The target was a transcriptional regulator with an XRE-family HTH domain, from Cytophagales.

Target sequence: MSDFLRVKRLREYLELSENQFSKRIGVAQTTYNRFEKGLTSLPGEALAKIARLFSVDTNWLLLGEGGEDPVFSNREKNIVSEPSSNYVTILKDELIDLQRKALKREEEKNEELKKQISQLKND

Starting nanobody, numbered sequentially along the chain: QVQLQESGGGLVQAGGSLRLSCAASGSIKYIDRMDWDRQAPGKQRELVATIIVKTVKKYADSVKGRFTISRDNAKNTVYLQMNSLKPEDTAVYYCNAKIELLDGSLYDYWGQGTQVTVSS

This is the structural model for those sequences.
Amino acid sequence: MSDFLRVKRLREYLELSENQFSKRIGVAQTTYNRFEKGLTSLPGEALAKIARLFSVDTNWLLLGEGGEDPVFSNREKNIVSEPSSNYVTILKDELIDLQRKALKREEEKNEELKKQISQLKND
Amino acid sequence: QVQLQESGGGLVQAGGSLRLSCAASGSIKYIDRMDWDRQAPGKQRELVATIIVKTVKKYADSVKGRFTISRDNAKNTVYLQMNSLKPEDTAVYYCNAKIELLDGSLYDYWGQGTQVTVSS
């Protein structure tokens, strides 16, 4: 079974629409629609999010081990009181902050260009 | 600052029933997986039941057919219906959730636990 068919099977098993599923995994709906048709691939970060978010076994997701139905991974390491995923989430938050700062810089550049255009109109 | 709050624990006679609730509050975008764990005195914590999104439900063998996990998506609340309770079910029950926050961060959260005591 092809990888795009396995992901489609997972989405249907979870009873999520293509729109709902693509939103949760952070992929544009058009990109996801093309992926389910076998026309393109998903980024590795989207595949990682599928596995982490829905607790899907990566051997099933990537290699098809276990057959056509989704295989869900067990939660084995949540016995420790410390949140073991905190460090990964902190790095993700820092990336979001950097992306937010980059967006602000682009907005500031756009405002500078608007001022330059306004100056040319007045001249 | 997500909080999980369990409720519904207590003392019950063997053969009785209890319904546990776990309510999640805070800046939540999605809750995609919720679990119930339990820890009996002198034993390791064990996974009892899991719900993924709304349709995927998994149970420990020791509780299959007696316990039912369900979820109210509108209230960010998960339930554990416990029927035909046995003294062996005596434990502190904890809820755990994998929660995506509004900013896209993904964390595992634990509640404080609720005591269930089943007398013979």

All structures and binding outcomes here are computed predictions, with no affinity measurements behind them.

## Variant 1: positions 33 and 107

Arg33→Ala in CDR1 with Tyr107→Ser in CDR3 was predicted to bind more weakly than the starting design. Arg33 had hydrogen-bonded to target Ser55 and rested against target Arg75, while Tyr107 had hydrogen-bonded to target Asp93. Shorter side chains probably could not reach these partners, but the variant's placement was too uncertain to tell.

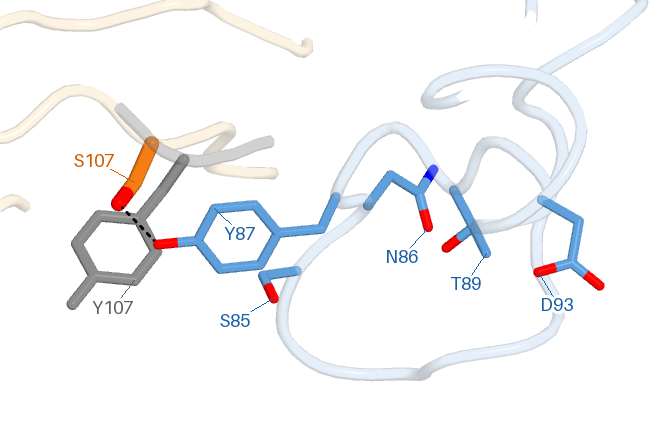
Tyr107→Ser near target Tyr87 and Asp93, with the old side chain gray, the new one orange and target residues blue. These views use one predicted model apiece and draw its polar contacts as dashes; the text counts only contacts that most of the models share.

## Variant 2: positions 33 and 98

Predicted affinity fell with Arg33→Asp and, in CDR3, Lys98→Gln. Lys98 had only grazed target Arg52, Leu53 and Ser55. Again no reliable binding geometry emerged. Both variants lacking Arg33 thus fared poorly, hinting that its long side chain mattered.

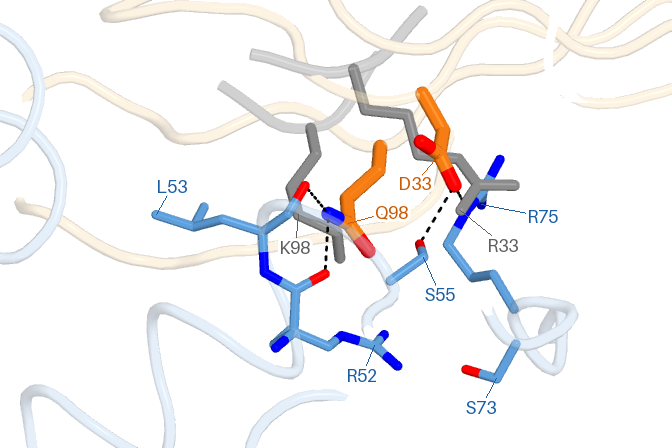
Arg33→Asp and Lys98→Gln near target Arg52, Ser55 and Arg75.

## Variant 3: positions 32 and 104

Asp32→Gly in CDR1 with Gly104→Asn in CDR3 was favored by the calculation and became the incumbent. Glycine gave up a salt bridge to target Arg24 and most of the contact with target Leu53, while neither residue at 104 held a steady contact. The binder shifted, bringing its Tyr30 against target Leu53, Lys58 against target Phe72 and Lys98 against target Arg52. Removing the side chain may have allowed a better overall fit.

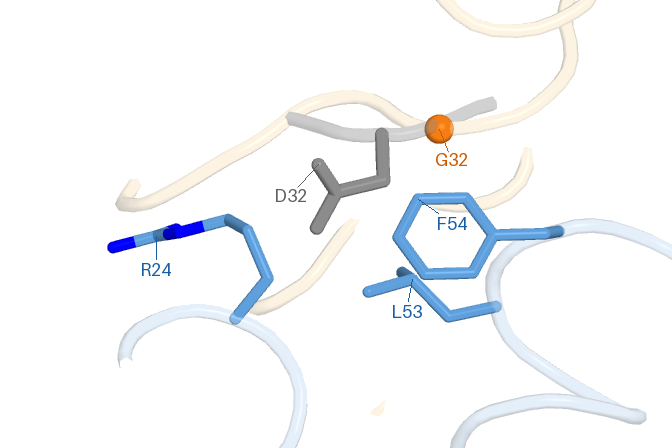
Asp32→Gly beside target Arg24, Leu53 and Phe54.

## Variant 4: positions 32 and 98

Gly32→Asn with Lys98→Tyr gave a predicted loss against the incumbent. Asparagine contacted target Leu53, and tyrosine stayed against target Arg52 without lysine's like charge. However, the binder moved: Tyr30 left target Leu53, Arg33 lost a hydrogen bond to the target Ser73 backbone, and Lys58 traded target Phe72 for a hydrogen bond to target Asn74. These losses may have outweighed the charge relief.

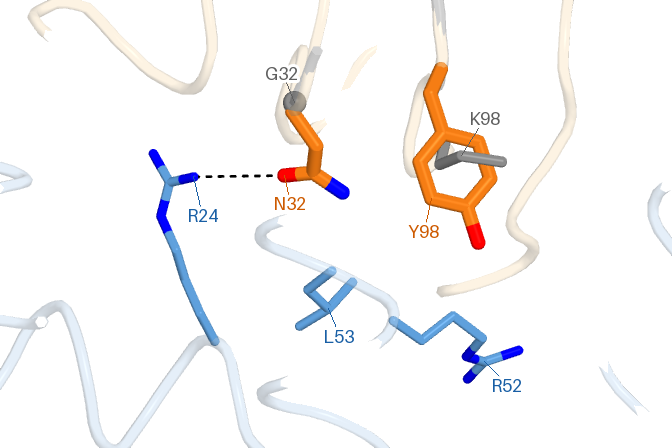
Lys98→Tyr and Gly32→Asn near target Arg24, Arg52 and Leu53, with the old binder laid onto the new pose.

## Variant 5: positions 55 and 98

The calculation disfavored Thr55→Tyr in CDR2 combined with Lys98→Tyr. Tyr55 kept threonine's contact with target Glu15 but not its hydrogen bond to the target Tyr13 backbone. Tyr98 only brushed target Arg52. The altered pose also brought binder Lys29 near target Lys49, a potentially repulsive pairing.

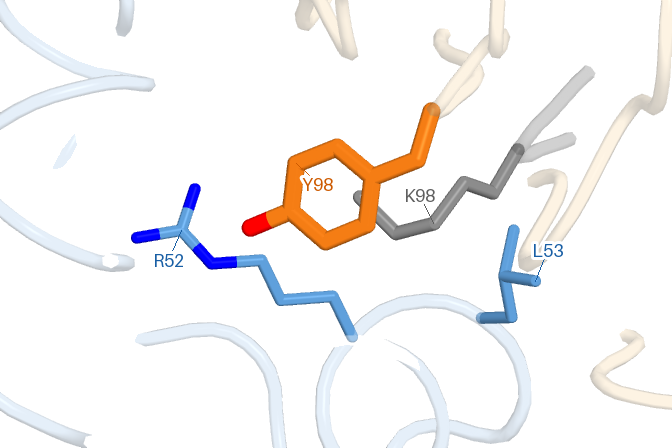
Lys98→Tyr beside target Arg52 and Leu53.

## Variant 6: positions 55 and 108

With Thr55→Tyr and, in CDR3, Asp108→Asn, predicted affinity decreased sharply. Tyr55 again lay against target Glu15 without the backbone hydrogen bond. Asp108 had skimmed target Val80 and Ser81, whereas Asn108 met target Tyr87, and the shifted binder lost Lys98's contact with target Arg52. These modest changes did not explain so large a drop.

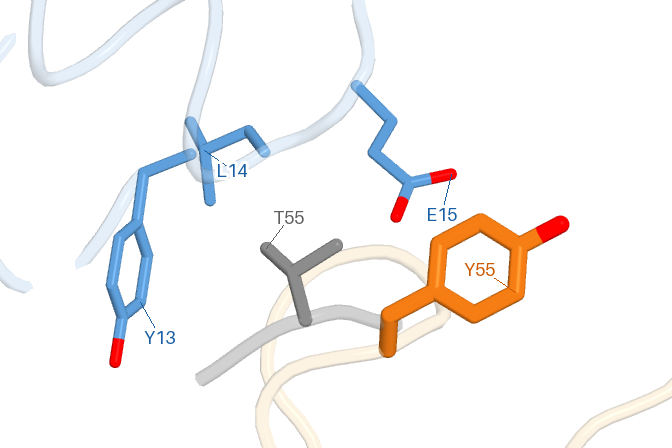
Thr55→Tyr beside target Tyr13, Leu14 and Glu15.

## Variant 7: positions 101 and 104

Leu101→Pro and Asn104→Gly, both in CDR3, left predicted affinity about the same, and the incumbent stayed. Neither position engaged the target consistently, before or after. Binder Tyr30 exchanged target Leu53 for contact and a backbone hydrogen bond with target Lys23. The tolerated reversal at 104 suggested that Gly32 had driven the earlier gain, although the proline complicated that inference.

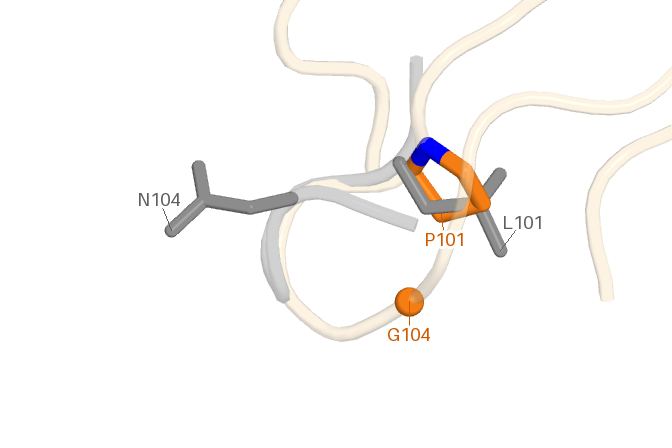
Leu101→Pro and Asn104→Gly, with no target residue close enough to draw.

## Variant 8: positions 56 and 107

Val56→Thr in CDR2 with Tyr107→Arg produced a large predicted loss. Threonine kept valine's contacts with target Tyr13 and Phe72 but put a hydroxyl against these aromatic rings, and neighboring Thr55 lost its backbone hydrogen bond. Tyr107 had lain against target Glu82 and Pro83; arginine found no lasting partner, despite the nearby acid. Either substitution could have been responsible.

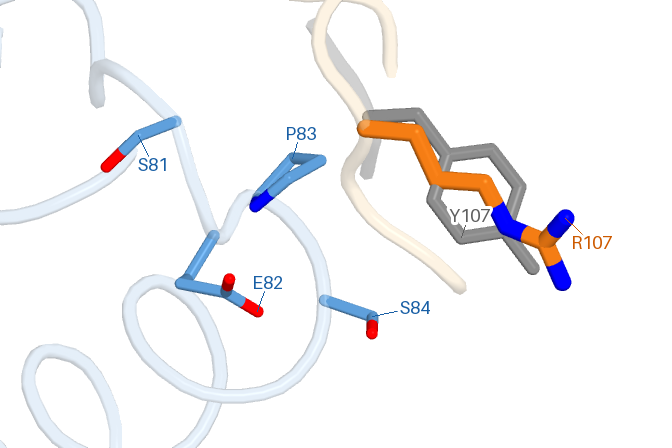
Tyr107→Arg near target Glu82 and Pro83.

## Variant 9: positions 56 and 107

The variant carrying Val56→Pro and Tyr107→Gly was predicted to bind more weakly. Proline still met target Tyr13 and Phe72, but binder Thr55 lost contact with target Glu15 and Lys58 with target Phe72, perhaps because proline constrained the loop. Glycine gave up the tyrosine's packing and only grazed target Tyr87.

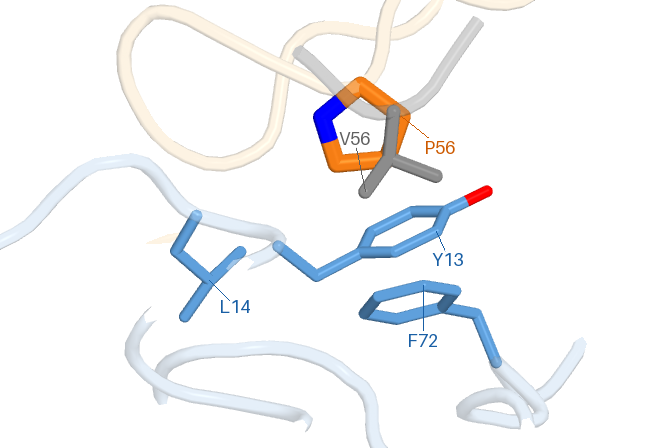
Val56→Pro beside target Tyr13, Leu14 and Phe72.

## Variant 10: positions 29 and 55

Lys29→Ala in CDR1 with Thr55→Ser made no appreciable difference to predicted affinity and was not kept. Both residues at 29 were marginal to target Arg24. Serine hydrogen-bonded to target Glu15 instead of the Tyr13 backbone, while binder Lys54 bonded to the Glu15 backbone and Val53 reached target Leu16. The new contacts plausibly offset the old.

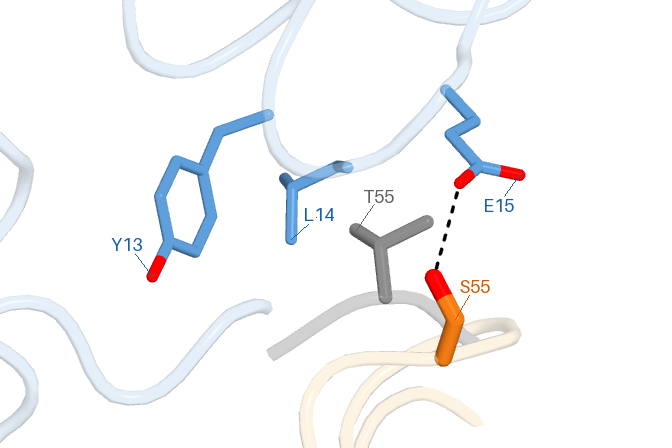
Thr55→Ser beside target Tyr13, Leu14 and Glu15.

## Variant 11: positions 30 and 55

Predicted affinity decreased with Tyr30→Ile in CDR1 and Thr55→Ala. Isoleucine preserved the contacts with target Arg24 and Leu53. Alanine still touched target Glu15 but had no hydroxyl, and the hydrogen bond to target Tyr13 disappeared. Binder Val53 also lost target Leu14, so a looser CDR2 may have contributed.

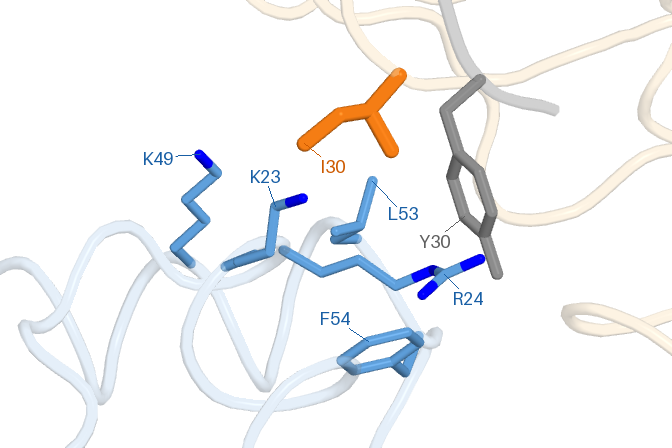
Tyr30→Ile near target Lys23, Arg24 and Leu53.

## Variant 12: positions 54 and 55

Predicted affinity rose with Lys54→Asn and Thr55→Tyr in CDR2, making this variant the incumbent. Lys54 had lacked a stable partner, whereas asparagine hydrogen-bonded to the target Leu14 backbone and lay against target Glu15. Tyr55 gave up threonine's hydrogen bond and settled against target Tyr13 and Phe72, taking over from binder Val56. As the pose adjusted, binder Ile52 gained target Leu14, Val53 gained target Leu16 and Tyr30 gained target Lys23.

Tyr55 had sat against target Glu15 in variants 5 and 6. Here Asn54 may have supplied the backbone anchor, freeing the ring to join the target's aromatic patch.

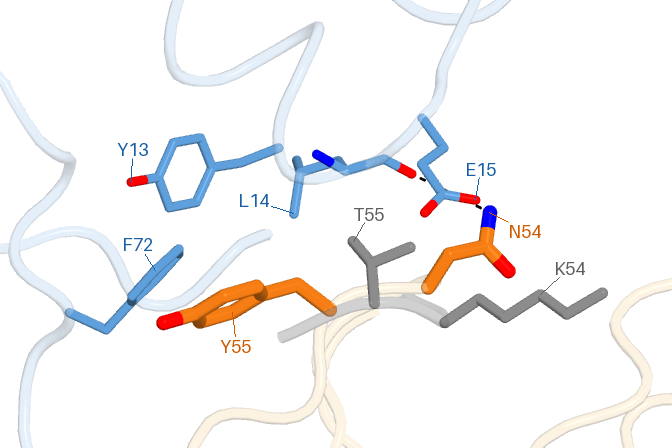
Thr55→Tyr and Lys54→Asn among target Tyr13, Leu14, Glu15 and Phe72.

## Variant 13: positions 31 and 98

Ile31→Leu in CDR1 with Lys98→Tyr was strongly disfavored by the calculation. Ile31 had only brushed target Leu53, and Lys98 had lightly touched target Arg52, Leu53 and Ser55. The variant could not be placed reliably, and those slight contacts offered no explanation.

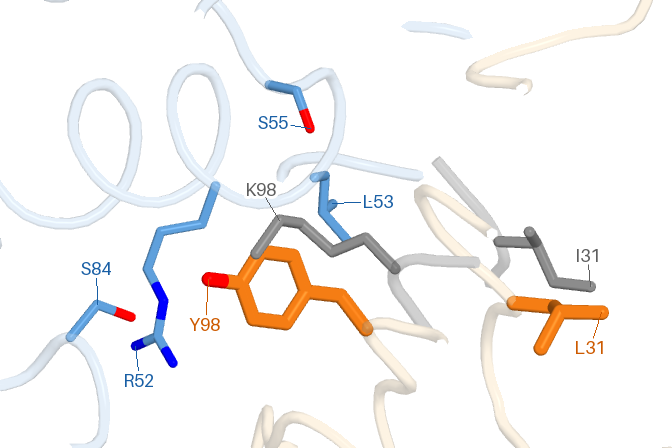
Lys98→Tyr and Ile31→Leu near target Arg52, Leu53 and Ser55.

## Variant 14: positions 32 and 108

A large predicted loss followed Gly32→Asn and Asp108→Asn. Gly32 had grazed target Leu53 and Asp108 had rested on target Ile79, but neither asparagine kept a regular contact. The binder shifted and Tyr30 lost target Lys23 and Leu53. As in variant 4, a side chain at 32 may have displaced this tyrosine.

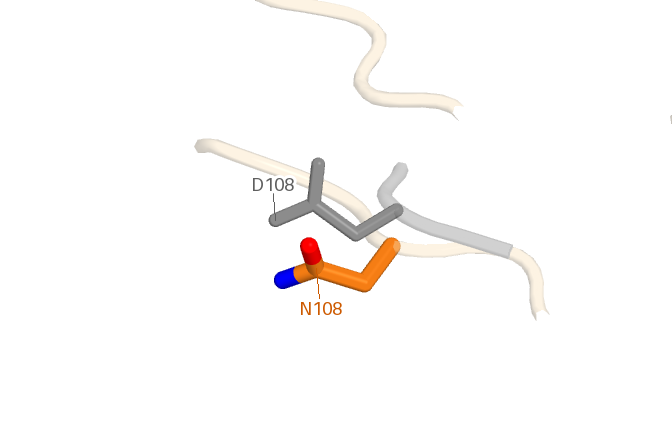
Asp108→Asn, with the old binder laid onto the new pose and no target residue close enough to draw.

## Variant 15: positions 107 and 108

Tyr107→Gly with Asp108→Asn lowered predicted affinity. Position 107 had no persistent contact in either design, while Asn108 again lost target Ile79. In the new pose, Arg33 regained its hydrogen bond to the target Ser73 backbone, but binder Lys29 approached the like charge of target Lys49. Tyr107 may have helped shape CDR3 rather than gripping the target.

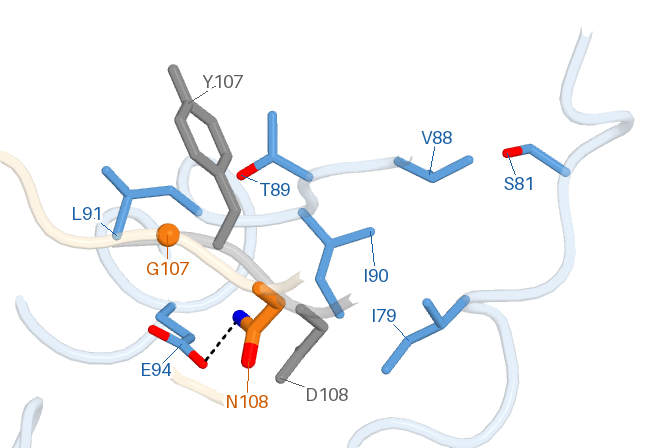
Asp108→Asn and Tyr107→Gly near target Ile79 and Ser81.

## Variant 16: positions 98 and 108

Combining Lys98→Tyr and Asp108→Asn made predicted affinity fall steeply. Tyr98 made lysine's glancing contacts and also brushed target Arg75, while Asn108 left target Ile79 and merely skimmed target Ser81. The binder shifted, and Arg33 gained hydrogen bonds to target Ser55 and the Ser73 backbone, yet these did not compensate. The contacts left the size of the loss unexplained.

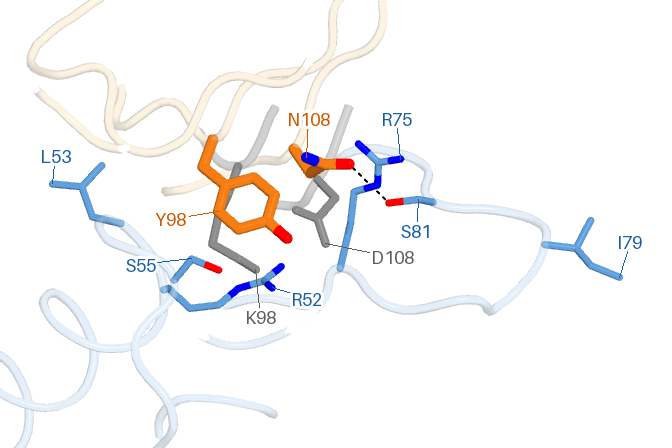
Asp108→Asn and Lys98→Tyr near target Arg52, Arg75, Ile79 and Ser81.

## Variant 17: positions 98 and 101

Lys98→Tyr with Leu101→Pro was predicted to bind much more weakly. The pose changed, and Tyr98 met target Leu91, away from the residues lysine had grazed. Position 101 remained without a steady partner. Since Pro101 had been tolerated in variant 7, the tyrosine was the likelier cause, though it was never tested alone.

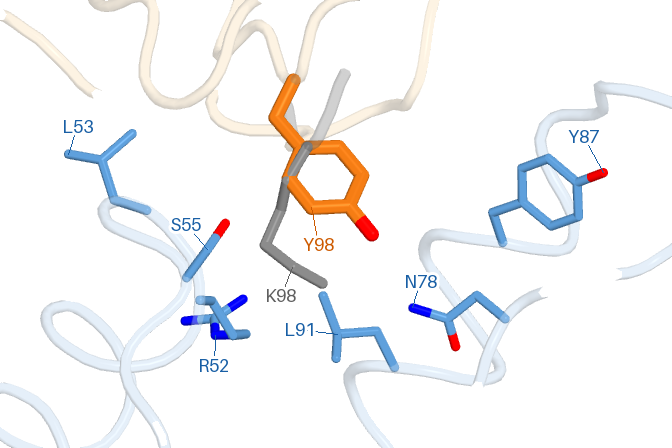
Lys98→Tyr with target Arg52, Leu53, Tyr87 and Leu91.

## What the predictions favored

The best design was variant 12, carrying Asp32→Gly, Lys54→Asn, Thr55→Tyr and Gly104→Asn. It was predicted to bind much more tightly than the start, with moderate confidence in the modelled interface.

Final sequence: QVQLQESGGGLVQAGGSLRLSCAASGSIKYIGRMDWDRQAPGKQRELVATIIVNYVKKYADSVKGRFTISRDNAKNTVYLQMNSLKPEDTAVYYCNAKIELLDNSLYDYWGQGTQVTVSS

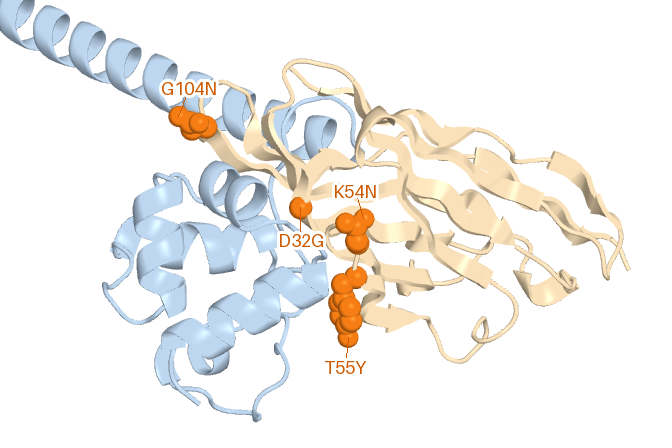
The final complex, with the target pale blue, the binder pale orange and side chains differing from the start as orange spheres.

The predictions favored a CDR2 with nonpolar Ile52 and Val53 and aromatic Tyr55 covering target Tyr13, Leu14, Leu16, Phe54 and Phe72. They favored backbone hydrogen bonds alongside, from binder Asn54 to target Leu14 and from Lys57 to target Ser73. Tyr55 was favored only together with Asn54.

Target Arg75 was held by the binder's acidic Asp35 and Asp37, a hydrogen bond from Asn96, and packing from Arg33 and Trp110. Binder Glu100 paired with target Lys49, and Leu106 covered target Arg52 and Leu53. Apart from Arg33, these binder positions were not varied, so only the modelled contacts supported them. In CDR1, the calculation favored glycine at 32, with Tyr30 spread over target Lys23, Arg24 and Leu53.

Every variant that replaced binder Arg33, Val56, Lys98, Tyr107 or Asp108, or put asparagine at 32, was disfavored. Substitutions always came in pairs, so individual blame remained uncertain, but the predictions argued most consistently against tyrosine at 98 and asparagine at 108, even though the original residues made little direct contact.